The target was the IrrE N-terminal-like domain-containing protein from Bacteroidales.

Target sequence: MASKKKPAIHLFANEQFPRRLWIVKDAPYSWVKERFKGINGNEITEYTKDEAKAVTYPEIQYLQSKEYGILIVILDNQMSVADCAHEAGHFVLSLYQAIGEDVSVNHQETFCYLLGYATDCLNQVIKNRYRPMFDGSQEL

Starting binder sequence: SLEAELLLDDAQLKIQEKIQLSGLSNEDKSNLYELLQDSFDKAFDRVDEIEEELGGDISEEKVQEIIDEISDEFDDRIAALQ

Predicted structure:
Amino acid sequence: MASKKKPAIHLFANEQFPRRLWIVKDAPYSWVKERFKGINGNEITEYTKDEAKAVTYPEIQYLQSKEYGILIVILDNQMSVADCAHEAGHFVLSLYQAIGEDVSVNHQETFCYLLGYATDCLNQVIKNRYRPMFDGSQEL
Amino acid sequence: SLEAELLLDDAQLKIQEKIQLSGLSNEDKSNLYELLQDSFDKAFDRVDEIEEELGGDISEEKVQEIIDEISDEFDDRIAALQ
Repeated sequence: MASKKKPAIHLFANEQFPRRLWIVKDAPYSWVKERFKGINGNEITEYTKDEAKAVTYPEIQYLQSKEYGILIVILDNQMSVADCAHEAGHFVLSLYQAIGEDVSVNHQETFCYLLGYATDCLNQVIKNRYRPMFDGSQEL
Repeated sequence: SLEAELLLDDAQLKIQEKIQLSGLSNEDKSNLYELLQDSFDKAFDRVDEIEEELGGDISEEKVQEIIDEISDEFDDRIAALQ
């Protein structure tokens, strides 16, 4: 289905943590690097669409607004819910590492919430069905 | 042009956030989000058409006029649903 549709950035606002979450799909590296840079001003690490299902940048700056956050680039639009959960796990662990927090089996609720949240956000972008919040009741 | 695309991208994100932070129901937010995507798809096409007609880059002022029209529309839609 050929169209002039451009890649879009999907922001998921969440008051639970102080970082933006941006998700893009169908975007080549050249498009992404024009809009985002690494936190130290370096270019983001290059990817190709055939190397992984998604790439996560846990410490990134959106150039136009200068805001900091996390960017996930979806490279495989065929990602299942299981794939989304896998990537969400990497995202939450990377987020914890970036903010200096430890994951504790005795204090699990924030981690589990963030895992569910990120899984839902990824699945929304994959399905093109946007409900910009997590409540656990949404169809997958 | 790249500059026009960056302005449209930023505007779309700002309106996405406004919808997400509104007090609207999840269903209303979802519907507005889909309309917003459609509105910006059309805005990108409109900018491409203008640049083709000009044979050059659209002015920032003209891009901002397009953005302002969409932003005002969505302010009205959010208010009407509250």

All structures and binding effects reported here were computed, not measured, so however plausible they remain predictions.

## Trial 1: Y33->S

Carrying Y33->S, the modelled complex appeared less stable than the running best, at this point the starting design. In binder helix 2, Y33 had hydrogen-bonded to target H10 and packed against target Y130, whereas serine made no lasting contact. Hydrogen bonds from binder Q16 to the target I9 backbone and from binder Q37 to target N128 also disappeared, although binder D45 gained one to target S3. Serine was probably too short to reach the target's rings, and it was not kept.

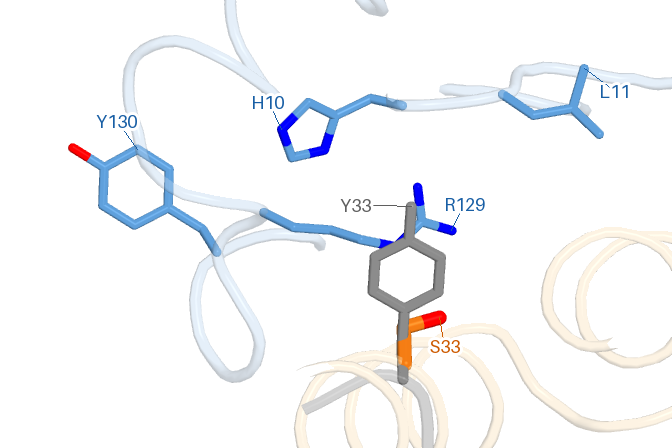
Y33->S beside target H10, L11, R129 and Y130, with the old side chain in gray, the new one in orange and target residues in blue. Throughout, dashed lines are the polar contacts of just the one model drawn; the text goes by what most predictions agree on, which may be fewer bonds.

## Trial 2: L7->H/D9->F/L13->K

The L7->H/D9->F/L13->K variant was predicted to bind far more weakly than the running best and was discarded. It could not be placed reliably on the target, so only the old contacts were informative. In binder helix 1, L7 had only grazed target Q64, D9 had formed a salt bridge with target R35, and L13 had nestled against target I9, L11, W22 and Y62. Removing the charge partner of R35 and pushing a lysine into a hydrophobic patch were both plausible causes, but their effects could not be separated.

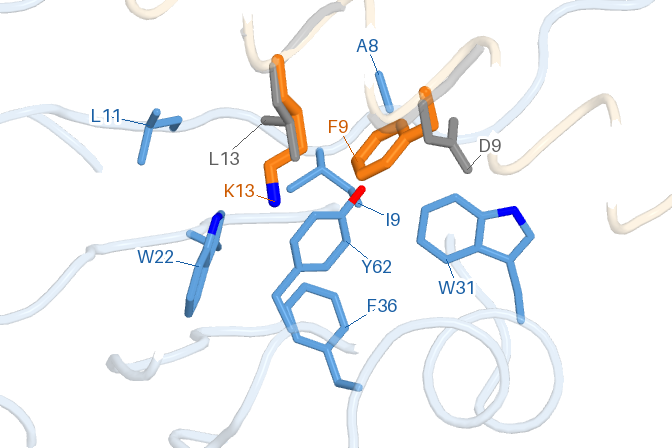
L13->K and D9->F, with the variant laid onto the earlier design's pose, near target A8, I9, L11, W22, W31, F36 and Y62.

## Trial 3: L2->H

The binder with L2->H was a weaker predicted hit than the running best and was set aside. At the start of binder helix 1, L2 had packed against target E34. Histidine kept that contact and added a hydrogen bond to E34, while the distant bond between binder Q37 and target N128 was lost. These contacts did not clearly explain the decline, though an exposed hydrogen bond often gains little because water competes for both partners.

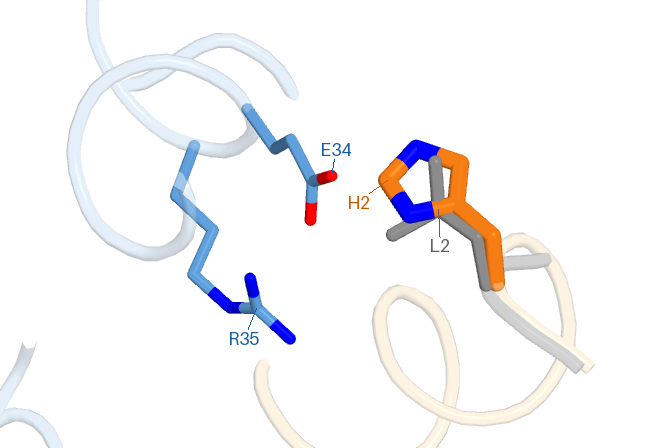
L2->H beside target E34 and R35.

## Trial 4: Q16->Y/Q20->H/L21->I

The Q16->Y/Q20->H/L21->I variant gave a large loss of predicted affinity against the running best and was not retained. No dependable binding arrangement emerged. In binder helix 1, Q16 had hydrogen-bonded to the backbone of target I9 and L11, and Q20 to that of target L11 and A13. Q20 had also rested on target P132, while L21 had hardly reached target E15. A glutamine amide can both donate and accept hydrogen bonds along an exposed strand edge, a geometry the rings may have failed to reproduce. No single substitution could be blamed.

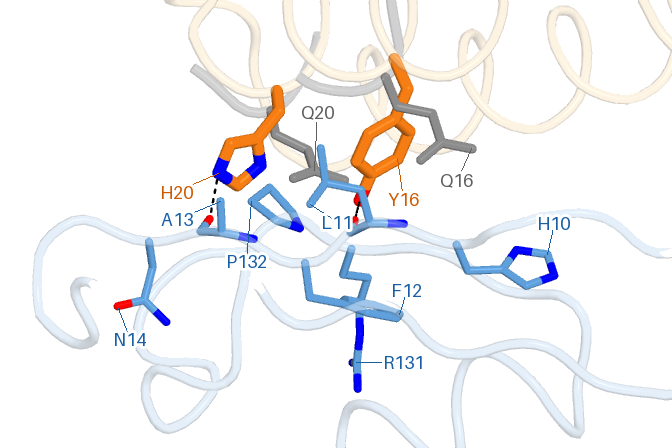
Q20->H and Q16->Y near target H10, L11, F12, A13, N14, R131 and P132.

## Trial 5: D48->Q

With D48->Q, the modelled complex appeared about as stable as the running best, which stayed in place. In binder helix 2, D48 had formed a salt bridge with target K6, and the neutral glutamine only brushed that lysine. The ion pair therefore seemed to contribute little, perhaps because it involved a flexible side chain on a target loop.

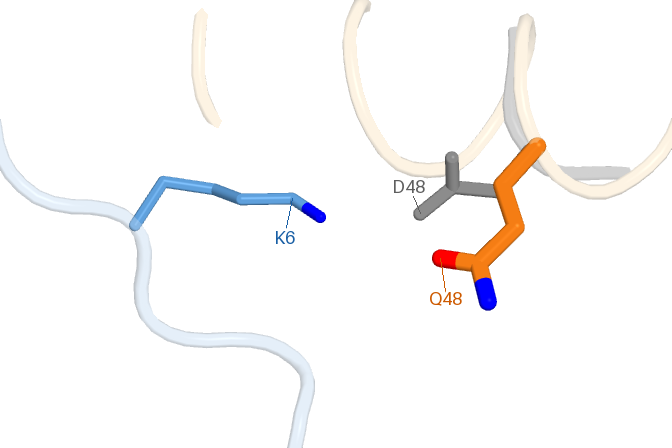
D48->Q beside target K6.

## Trial 6: E5->Q/E17->W/D45->R

Predicted binding of the E5->Q/E17->W/D45->R variant was much weaker than that of the running best, and it was dropped. Its position on the target was too uncertain to assign new contacts. In binder helix 1, E5 had paired with target K6 and R35, and E17 had paired with target R20 while packing on target L11. D45, in helix 2, had made only glancing contact with target K4. Together the substitutions removed negative charge and added positive charge opposite basic target residues, a likely source of the loss. The bulk of tryptophan may also have contributed.

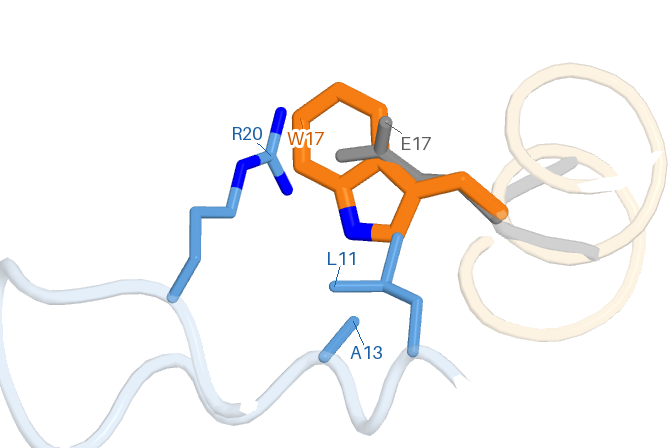
E17->W, with the variant laid onto the earlier design's pose, near target L11, A13 and R20.

## Trial 7: L6->N/D10->T/D41->Q

The binder with L6->N/D10->T/D41->Q was a far weaker predicted hit than the running best and was not carried forward. In binder helix 1, L6 had packed against target R35, but asparagine lay against target Q64 instead. T10 kept the contact that D10 had made with Q64 and added a hydrogen bond to target Y62. In helix 2, Q41 merely skimmed target K4, K5 and K6, where D41 had packed on K5. Losing the leucine's nonpolar contact with the arginine may have outweighed the new hydrogen bond, although this trial did not isolate that effect.

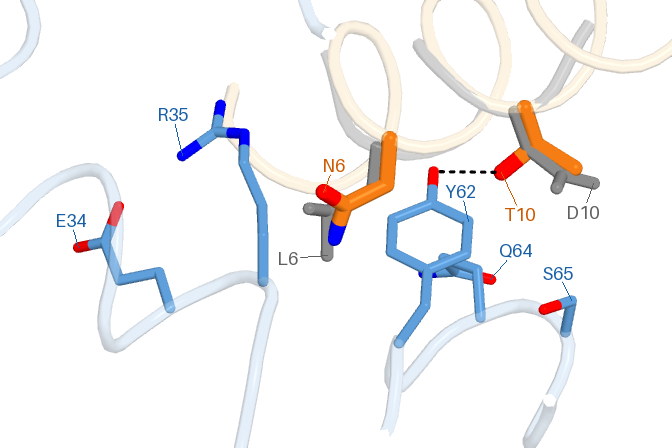
L6->N and D10->T near target E34, R35, Y62, Q64 and S65.

## Trial 8: D48->E

D48->E left predicted affinity about level with the running best and was not adopted. The longer acid preserved the salt bridge from binder helix 2 to target K6, and the hydrogen bond between binder Q37 and target N128 vanished at no evident cost. Since aspartate, glutamate and glutamine all fared alike, position 48 appeared tolerant of modest changes in length and charge.

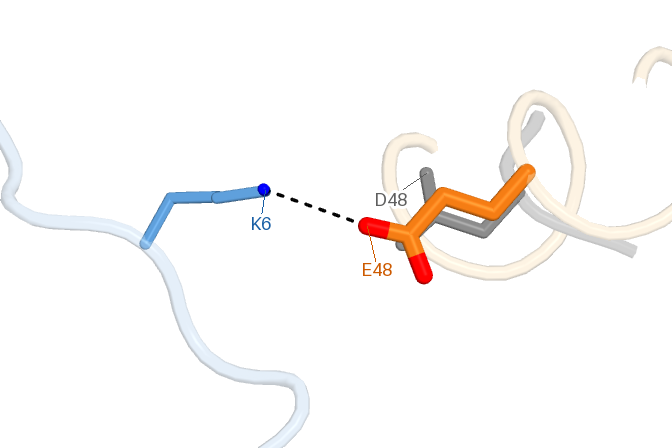
D48->E beside target K6.

## Trial 9: Q20->Y

Carrying Q20->Y, the computed complex appeared less stable than the running best, so the glutamine stayed. Tyrosine packed against target A13 and M133, but gave up the hydrogen bonds that Q20 had made from binder helix 1 to the backbone of target L11 and A13, along with its contact with target P132. The new packing apparently did not compensate for leaving those backbone groups without their partner.

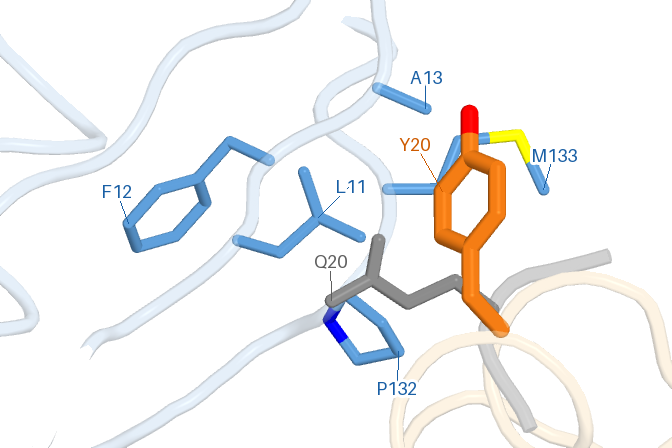
Q20->Y near target L11, F12, A13, P132 and M133.

## Trial 10: Y33->M/D41->Y/F44->L

The Y33->M/D41->Y/F44->L variant was expected to bind more strongly than the running best and replaced it. All three positions lay in binder helix 2. M33 still packed on target Y130 but lacked the tyrosine's hydrogen bond to target H10. Y41 only grazed target K4, where D41 had packed on target K5, and L44 took over the contact of F44 with target K6. Elsewhere, binder L21 gained contacts with target A13 and E15, and binder K29 lost touch with target P132.

The contacts did not single out a cause for the gain. Set beside Y33->S, however, the result suggested that position 33 needed enough length to pack on Y130 and could do without the bond to H10.

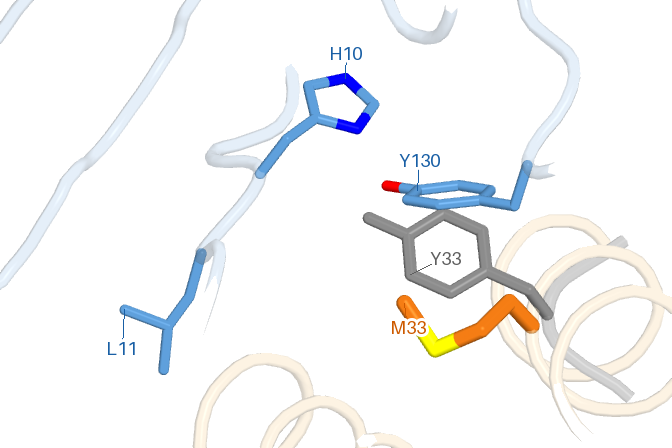
Y33->M near target H10, L11 and Y130.

## Trial 11: Q16->W

The binder with Q16->W was predicted to be a much weaker hit than the running best and was rejected. From binder helix 1, tryptophan packed against target H10, L11 and Y130 and retained a hydrogen bond to the L11 backbone, but lost the glutamine's bond to the target I9 backbone. Binder Q20 also lost its bond to the target A13 backbone, and binder L21 its contacts with target A13 and E15. The bulky ring probably disturbed the fit of the helix along this strand, consistent with the earlier variant containing Y16.

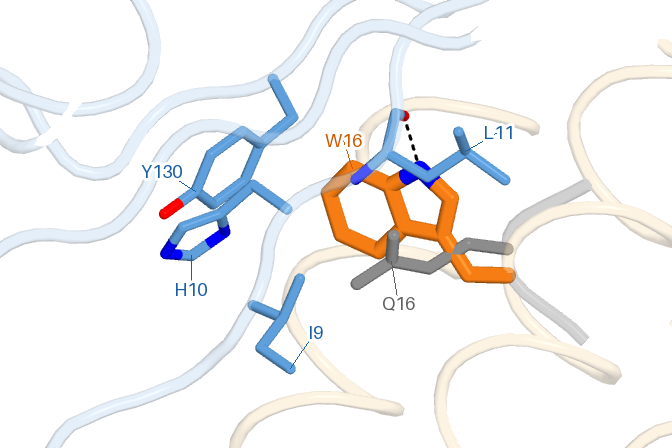
Q16->W near target I9, H10, L11 and Y130.

## Trial 12: E17->H

E17->H lowered predicted affinity relative to the running best and was not kept. Histidine still packed from binder helix 1 against target L11 but did not preserve the glutamate's salt bridge with target R20. Binder L21 lost its contacts with target A13 and E15, while binder N26 and Y41 gained contacts with target P132 and K5, respectively. As in the variant containing W17, the missing negative charge opposite R20 was a likely cost.

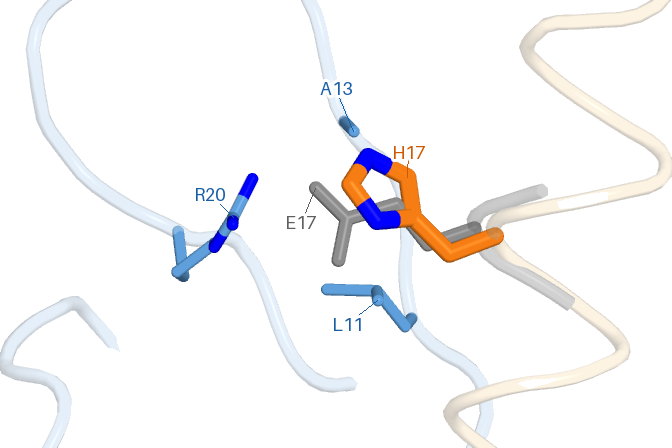
E17->H near target L11, A13 and R20.

## Trial 13: L6->T

With L6->T, the modelled complex appeared far less stable than the running best, and leucine was retained. In the running best, L6 of binder helix 1 packed against both target R35 and Q64, whereas threonine reached only Q64. A new contact between binder Y41 and target K5 did not make up the difference. Asparagine had likewise lost R35, which suggested that this position needed a longer nonpolar side chain to lie against the arginine's hydrocarbon stem. Threonine's lower helix propensity may have added to the loss.

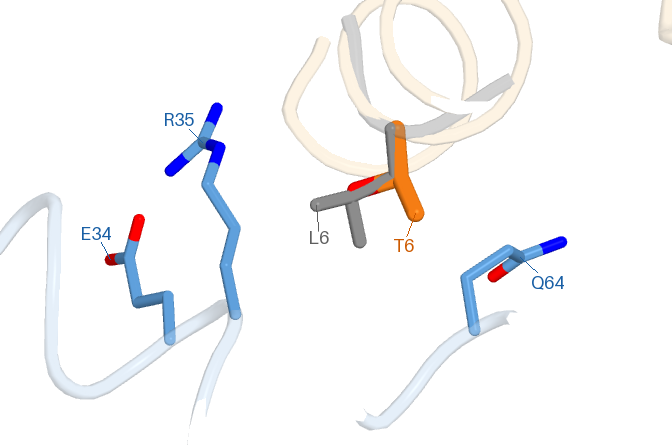
L6->T near target E34, R35 and Q64.

## Trial 14: D9->E

The D9->E variant was predicted to bind more weakly than the running best and was set aside. Glutamate kept the salt bridge from binder helix 1 to target R35 and also packed against it. However, binder E17 lost its contact with target L11, and binder Q37 its hydrogen bond to target N128. Because the charge was unchanged, the extra methylene may have shifted the helix from its preferred position.

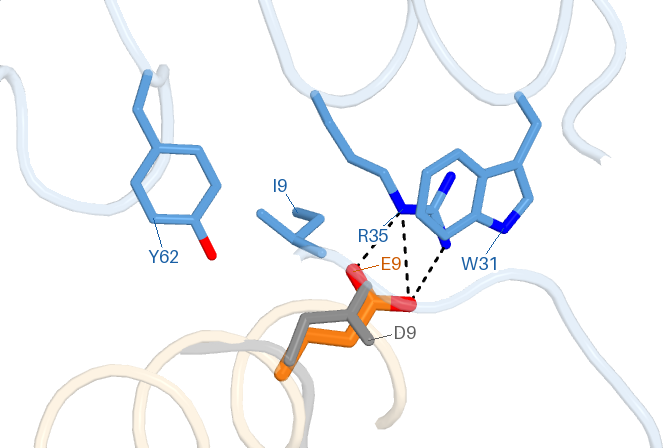
D9->E near target I9, W31, R35 and Y62.

## Trial 15: Q37->M

The binder with Q37->M was a stronger predicted hit than the running best and took its place. In binder helix 2, methionine exchanged the glutamine's hydrogen bond to target N128 for packing on target Y130, alongside binder M33. Binder Q12 gained a hydrogen bond to the target I9 backbone, and binder F40 and Y41 gained contacts with target A8 and K5, respectively. Binder L21 lost its contacts with target A13 and E15. A flexible nonpolar side chain against the aromatic ring was probably worth more than a hydrogen bond that had lapsed in several earlier variants.

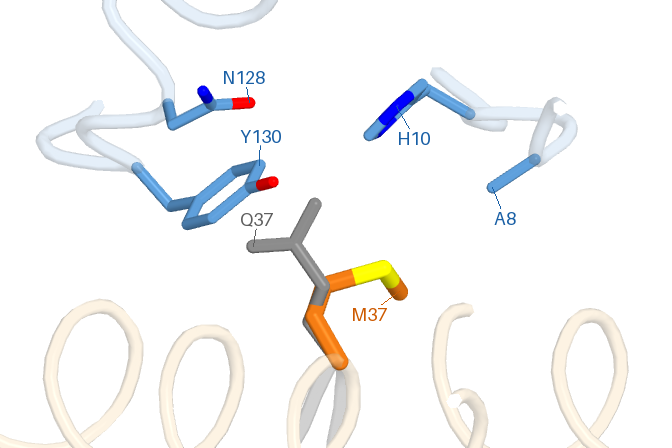
Q37->M near target A8, H10, N128 and Y130.

## Trial 16: D9->S

D9->S caused a large drop in predicted affinity from the running best and was discarded. Serine abolished the salt bridge from binder helix 1 to target R35 and made only slight contact with target Y62. Binder F40 lost its contact with target A8, while binder Q16 gained packing on target L11. Taken with the milder decline for glutamate and the variant containing F9, this suggested that position 9 needed a negative charge, preferably at the length of aspartate.

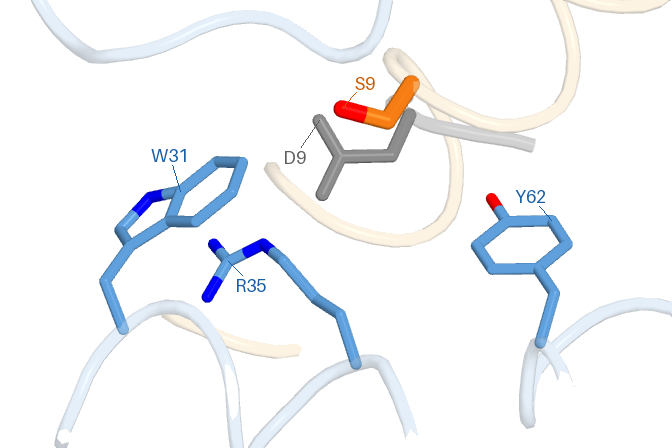
D9->S near target W31, R35 and Y62.

## Trial 17: S30->G

Carrying S30->G, the modelled complex appeared more stable than the running best, and the substitution was kept. In binder helix 2, S30 had hydrogen-bonded to the backbone of target Y130, whereas glycine made only faint contact with Y130 and target R131. Binder M37 gained packing on target H10. Binder Q12 and Y41 lost their hydrogen bonds to the backbone of target I9 and K6, respectively, and binder F40 left target A8. The contacts did not readily explain the gain, particularly as glycine usually destabilizes helices. Removing the side chain may have let the helix settle closer to the target loop.

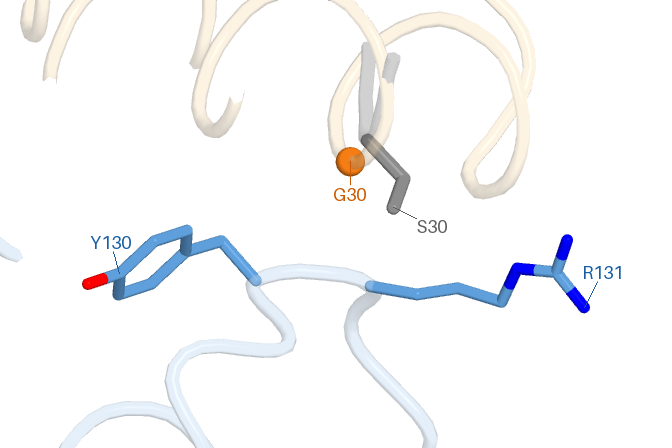
S30->G beside target Y130 and R131.

## The final design and what the predictions favored

The best design overall carried S30->G/Y33->M/Q37->M/D41->Y/F44->L, all in binder helix 2. Its interface was modelled with confidence, and its predicted binding was far stronger than that of the starting design.

Final binder sequence: SLEAELLLDDAQLKIQEKIQLSGLSNEDKGNLMELLMDSFYKALDRVDEIEEELGGDISEEKVQEIIDEISDEFDDRIAALQ

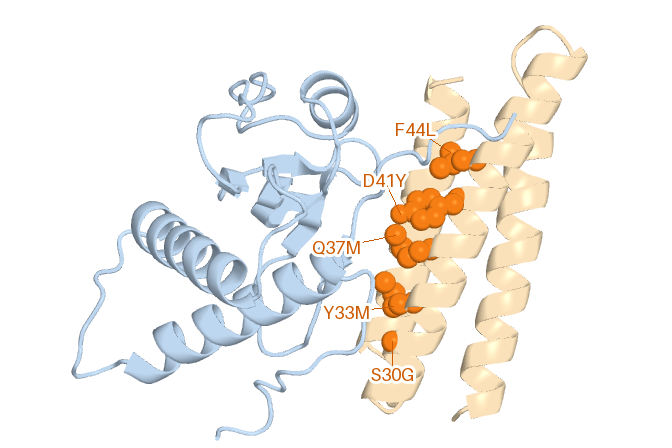
The whole final complex, with the target in pale blue, the binder in pale orange and the side chains that differ from the start as orange spheres.

Along binder helix 1, the predictions favored the original side chains. Target R35 was best met by a leucine at binder position 6 and an aspartate at position 9, and target R20 by a glutamate at position 17. Glutamines at positions 16 and 20 suited the exposed backbone of target I9, L11 and A13, and leucine was preferred to histidine at position 2. Binder L13 covered the hydrophobic patch of target I9, L11 and Y62, and binder E5 paired with target K6 and R35, although neither was tested alone.

Along binder helix 2, the predictions favored nonpolar packing around target Y130 and H10, supplied by methionines at positions 33 and 37, with glycine at position 30. Binder Y41 and L44 lay against target K5 and K6, but their individual value remained unresolved, as did that of M33. Position 48 tolerated either acid or glutamine.

The predictions argued against small polar residues at binder positions 6, 9 and 33, aromatic rings in place of the backbone-binding glutamines, and removal of the acids at positions 9 and 17.